A helical surface that mixes leucines and isoleucines with glutamines and charged side chains poses a chemical problem: a binder must cover the oily patches while compensating any polar groups it pulls away from water. Here that surface belongs to an archaeal prefoldin beta subunit, and the binder is a nanobody. All structures and binding effects described are computed predictions, not laboratory measurements.

Target sequence: MSSNQQIPPLVQEQLAKLQQTQQNLQSILAQKQQLEFDKLETEKALEELQKANDDDMVFKHAGTILIKSNKKDLIEELDEKKELAKTKASLLTKQEERLKITLKEGETKIQEMIKNQSVAGTQQPQHDEPRK

Starting nanobody: EVQLVESGGGVVQPGGSLRLSCAASGFTGNMLLIYWYRQAAGIERELIASIGMAGTTSYVDSVKGRFTISRDNSENTMYLQMNSLRAEDTGLYYCTAFANPNPGVPGGIDLYWGQGTLVTVSS

Residues are numbered sequentially along each chain, without an antibody numbering scheme. Every edit is to the binder, and each variant is built on and compared with the running best.

## Positions 33 and 110

Does Leu33Met + Asp110Glu raise predicted binding? It does, and both edits carry forward. In CDR1, Met33 keeps leucine's contacts with target Leu18, Glu107 and Ile110 and adds Gln111. In CDR3, Glu110 rests against target Ser3, where aspartate only grazed the N-terminal stretch. Longer reach may help at either position.

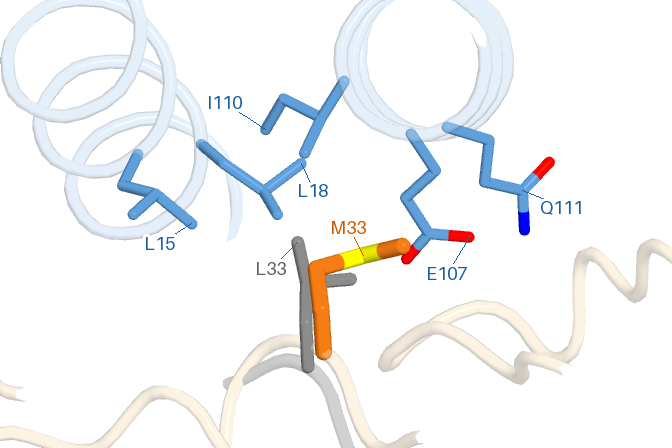
Leu33Met, with the old side chain gray, the new one orange, and target Leu18, Glu107, Ile110 and Gln111 blue. Only one of the repeated predictions is pictured each time, with dashes for its possible hydrogen bonds; only those that persist from model to model count as bonds in the text.

## Positions 52 and 59

Would the Gly52Ala + Tyr59Arg variant bind better or worse than the running best? Far worse, by prediction. In CDR2, Gly52 lay just within reach of target Glu107 and Gln111, and Tyr59 brushed target Lys115. The variant cannot be placed reliably. Even a methyl group may crowd position 52, or arginine may repel the lysine.

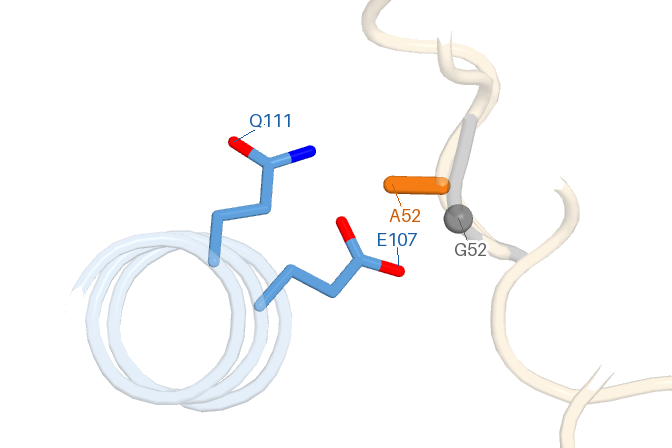
Gly52Ala beside target Glu107 and Gln111.

## Positions 52 and 59 again

Does Gly52Met + Tyr59Phe compromise recognition of the target? Yes, predicted recognition suffers, and no dependable binding geometry emerges. Phenylalanine preserves the ring that lay near target Lys115, so suspicion falls more on methionine's bulk beside target Glu107 and Gln111, though neither edit is tested alone.

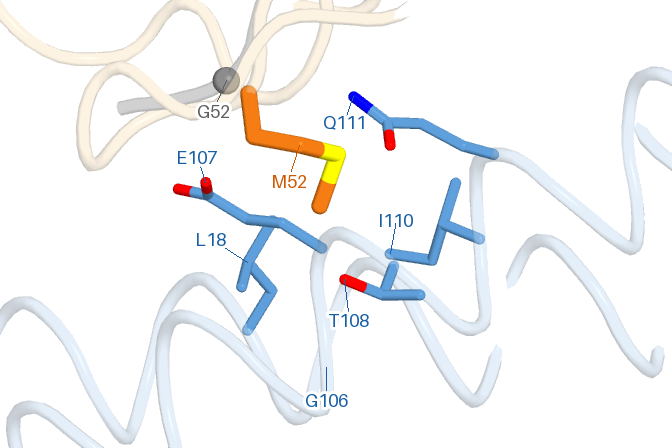
Gly52Met laid onto the earlier design's pose, near target Glu107, Ile110 and Gln111.

## Positions 57 and 111

Can Thr57Leu + Leu111Tyr be regarded as beneficial for engaging the target? No, it is predicted to be inconsequential and is not kept. Leu57 loses threonine's faint touch on target Gln111, while binder Tyr111 settles against target Ile7, which leucine only skimmed. These changes may cancel, or both may matter little.

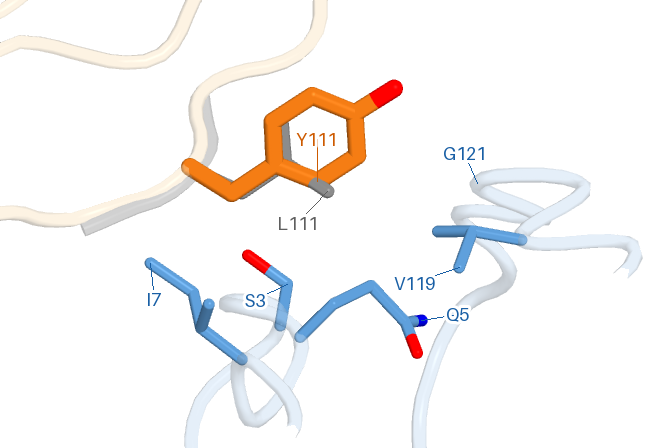
Leu111Tyr near target Gln5 and Ile7.

## Position 58

Is binding diminished in the Ser58Asp variant? No, predicted binding is about the same, and serine stays. Binder Ser58 lay against target Gln111, whereas aspartate forms a salt bridge with target Lys115. Elsewhere, binder Glu110 leaves target Ser3. The new charge pair may only repay the lost contacts and the cost of shedding water.

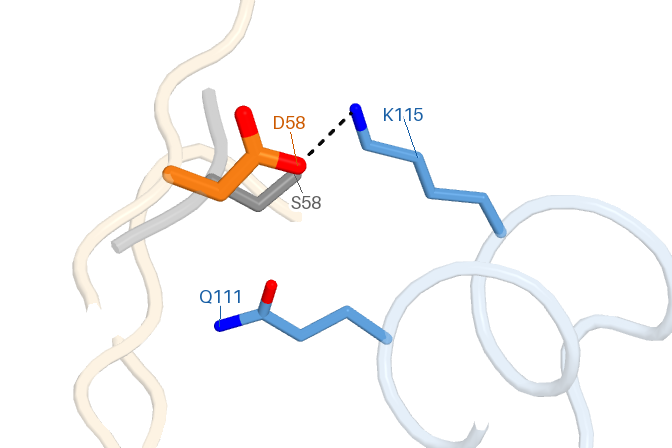
Ser58Asp with target Gln111 and Lys115.

## Positions 53 and 54

How does Met53Lys + Ala54Arg alter recognition of the target? Modelled recognition worsens sharply, leaving no trustworthy placement. Met53 lay against target Gln22 and Ala54 against target Leu103 and Lys104, while both backbones hydrogen-bonded to target Glu107. Positive charges might seem to suit that glutamate, but these side chains would plausibly meet the leucine and lysine instead.

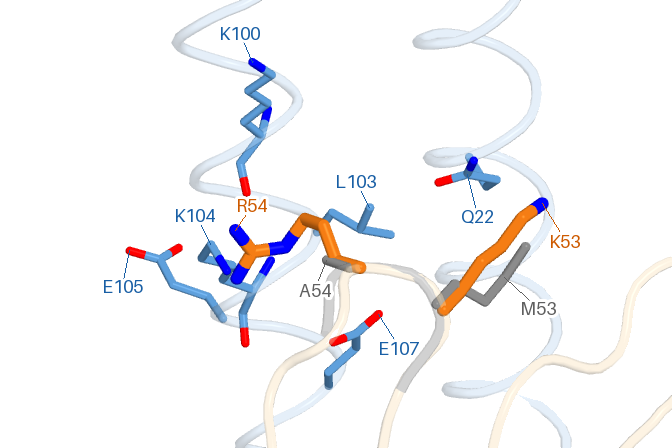
Met53Lys + Ala54Arg laid onto the earlier design's pose, near target Gln22, Leu103, Lys104 and Glu107.

## Positions 52 and 98

Does Gly52Arg + Phe98His raise binding? It doesn't; predicted binding falls steeply, and the binder's position becomes uncertain. Phe98 in CDR3 covered a hydrophobic cluster of target Ile7, Leu15 and Ile114, which the smaller, more polar histidine probably suits poorly. Arginine may also find no room at position 52, despite the opposite charge of target Glu107.

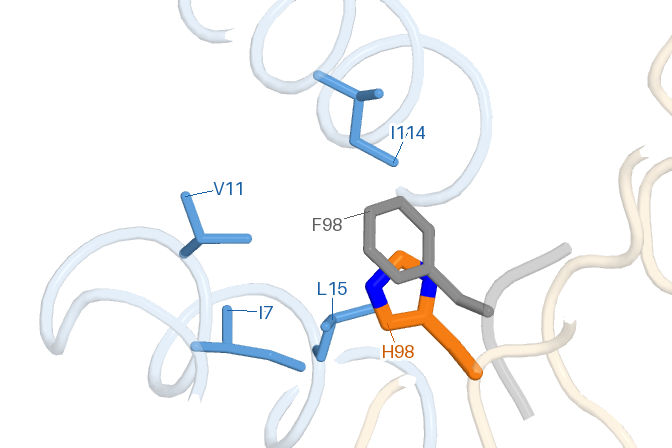
Phe98His among target Ile7, Val11, Leu15 and Ile114.

## Positions 50 and 54

Would the Ser50Thr + Ala54Phe variant bind better or worse than the running best? Worse, the prediction says, with no convincing arrangement of the complex. Ser50 hydrogen-bonded to target Gln111, and Ala54 fitted against target Leu103 and Lys104. An extra methyl could disturb that bond, or a large ring could pry the CDR2 backbone from target Glu107.

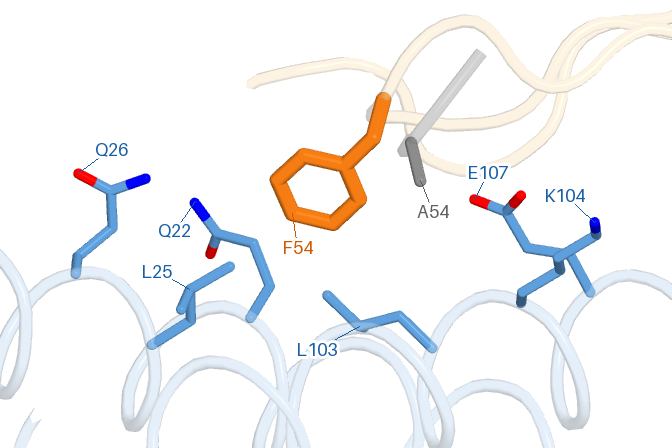
Ala54Phe near target Gln22, Leu103, Lys104 and Glu107.

## Positions 100 and 111

Does Asn100Val + Leu111Glu compromise recognition? No, predicted recognition improves, making this the running best. Two glancing CDR3 contacts become closer: Val100 lies against target Gln19 and Glu111 against target Ile7, although binder Glu110 leaves target Ser3. Valine may suit the carbon portion of the glutamine. Tyrosine at 111 also reached Ile7 without a net gain, which hints at valine's role but does not establish it.

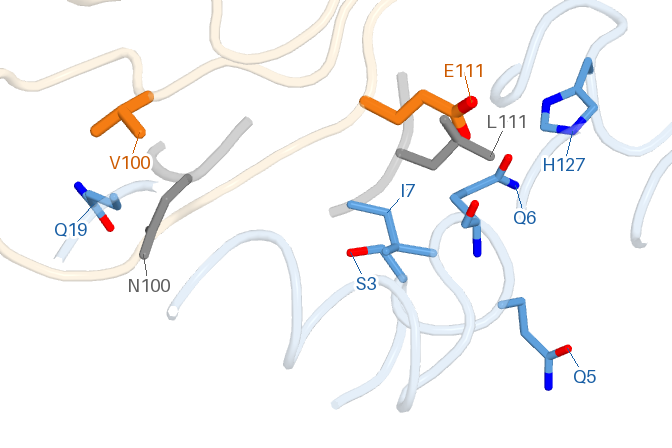
Asn100Val + Leu111Glu with target Gln5, Ile7 and Gln19.

## Positions 32 and 111

Can Leu32Tyr + Glu111Arg be counted as beneficial? No, computed binding hardly moves, and neither edit is retained. Leu32 only brushed target Leu15 and Leu18, while tyrosine spreads over target Leu18, Gln19 and Gln22. Arg111 loosens the contact with target Ile7, so a gain in one loop may offset a loss in the other.

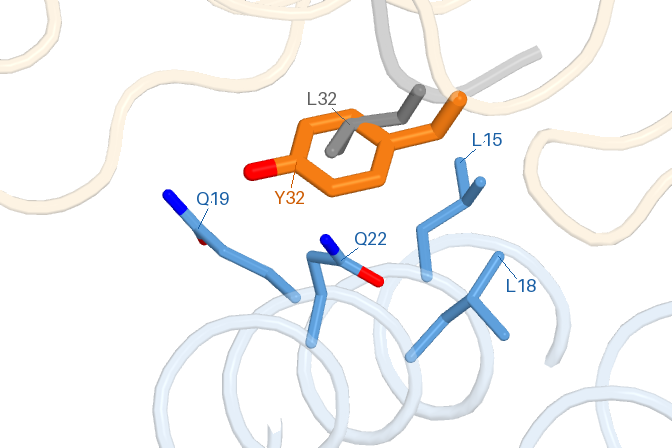
Leu32Tyr with target Leu15, Leu18, Gln19 and Gln22.

## Position 53

Is binding diminished in the Met53Ile variant? No, it is predicted to be enhanced, and Ile53 is kept. Isoleucine retains the contact with target Gln22 and the backbone hydrogen bond to target Glu107 but gives up target Leu18. The contacts do not explain the gain; perhaps a less flexible, branched side chain steadies the loop.

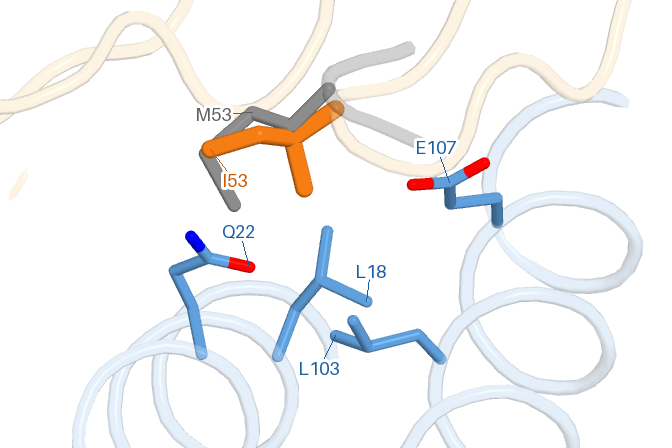
Met53Ile with target Leu18, Gln22, Leu103 and Glu107.

## Positions 31 and 35

How does Met31Ile + Tyr35Phe alter recognition? Predicted recognition improves, and both edits join the running best. Position 31 has no lasting target contact before or after, and either ring at 35 rests on target Ile114. Elsewhere, binder Asn30 gains a hydrogen bond to target Gln19 as binder Ile109 loses touch with it. Removing a hydroxyl beside a nonpolar patch could help, as could a small rearrangement of CDR1.

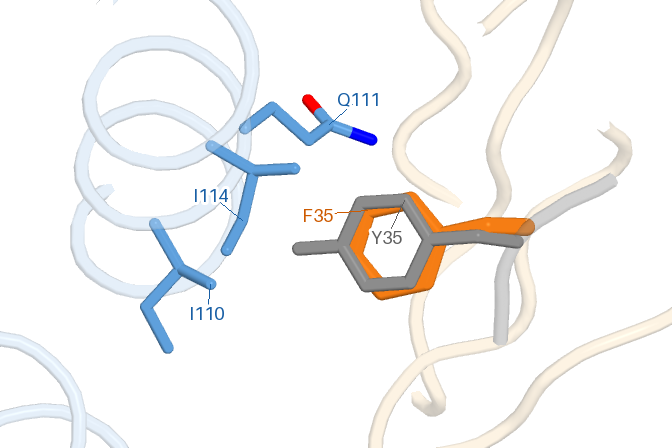
Tyr35Phe near target Ile110, Gln111 and Ile114.

## Positions 35 and 52

Does Phe35Pro + Gly52Glu raise binding? It doesn't; expected binding drops greatly, and no credible complex emerges. Proline removes the ring that covered target Ile114 and may distort the backbone. Glutamate brings bulk and a like charge near target Glu107. Either could account for the loss.

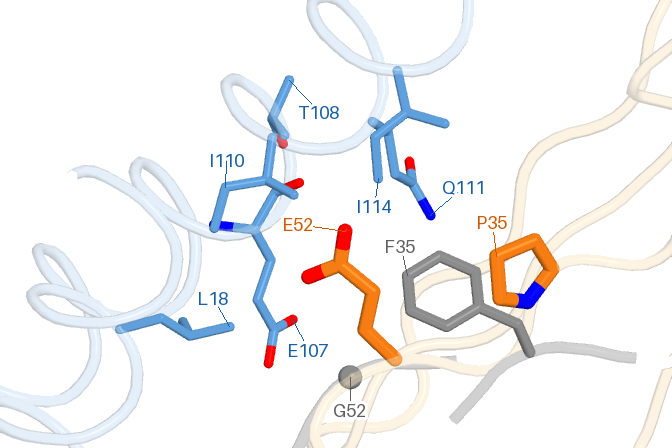
Phe35Pro + Gly52Glu with target Glu107, Gln111 and Ile114.

## Positions 33 and 57

Would the Met33Lys + Thr57Ser variant bind better or worse than the running best? Much worse, as modelled. Lys33 keeps target Ile110 and Gln111 but loses Leu18 and Glu107, and Ser57 drops a marginal contact with target Gln111. The binder shifts, bringing its Leu32 onto target Leu15 and breaking the bond between its Asn30 and target Gln19. Burying a charge among nonpolar neighbours is a likely cost.

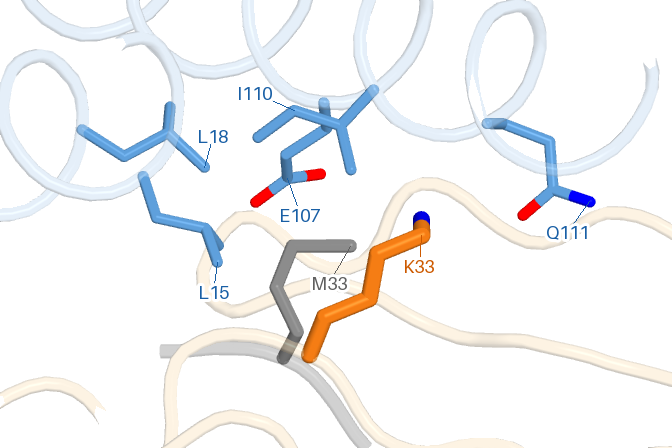
Met33Lys with target Leu18, Glu107, Ile110 and Gln111.

## Positions 33 and 56

Does Met33Ile + Thr56Asp compromise recognition? Yes, predicted recognition weakens, so the running best stands. The shorter Ile33 touches target Leu18 and Ile110 but misses Glu107 and Gln111. Asp56 keeps its backbone bonds and gains a hydrogen bond to target Thr108, yet replaces threonine's side-chain bond to target Glu107 with a nearby like charge. Lost reach and repulsion may both contribute.

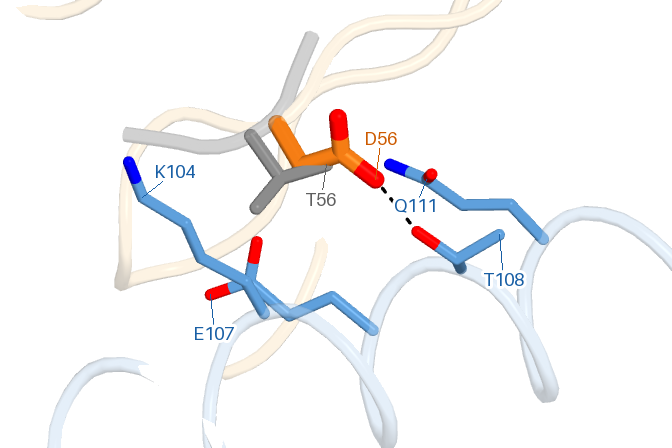
Thr56Asp near target Glu107, Thr108 and Gln111.

## The resulting design

The overall best carries Met31Ile + Leu33Met + Tyr35Phe + Met53Ile + Asn100Val + Asp110Glu + Leu111Glu. It is predicted to bind far better than the start, though confidence in its modelled interface is moderate.

Final sequence: EVQLVESGGGVVQPGGSLRLSCAASGFTGNILMIFWYRQAAGIERELIASIGIAGTTSYVDSVKGRFTISRDNSENTMYLQMNSLRAEDTGLYYCTAFAVPNPGVPGGIEEYWGQGTLVTVSS

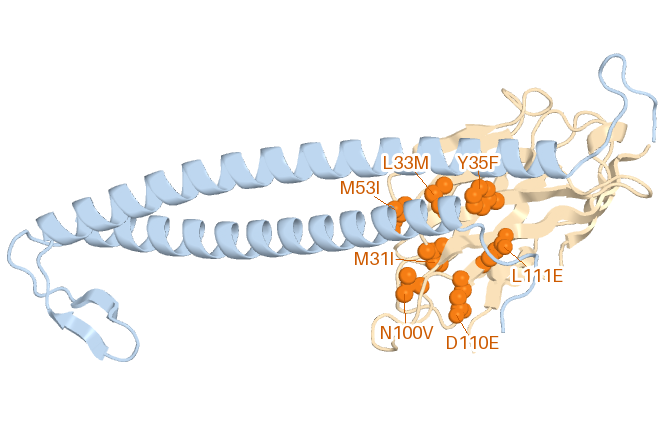
The whole final complex, with the target pale blue, the binder pale orange and side chains that differ from the start as orange spheres.

The predictions favor a nonpolar centre. Binder Met33 spans target Leu18, Glu107, Ile110 and Gln111, Phe35 covers target Ile114, and Phe98 meets target Ile7, Val11, Leu15 and Ile114. Nearby, branched Ile53 and Val100 lie against target Gln22 and Gln19 respectively, and binder Ile109 covers target Leu15. Of the retained edits, only Met53Ile is shown to help on its own.

They also favor small, uncharged residues where CDR2 meets target Glu107 and Gln111. Binder Ser50, Thr56 and the backbone at 53 and 54 supply the hydrogen bonds, and every variant that replaces binder Gly52 fares worse.

The cautions all come from paired edits, but the predictions favor avoiding a side chain at binder position 52, bulk at 54, positive charge at 33, 53 or 54, negative charge beside target Glu107, and loss of the nonpolar rings at binder positions 35 and 98.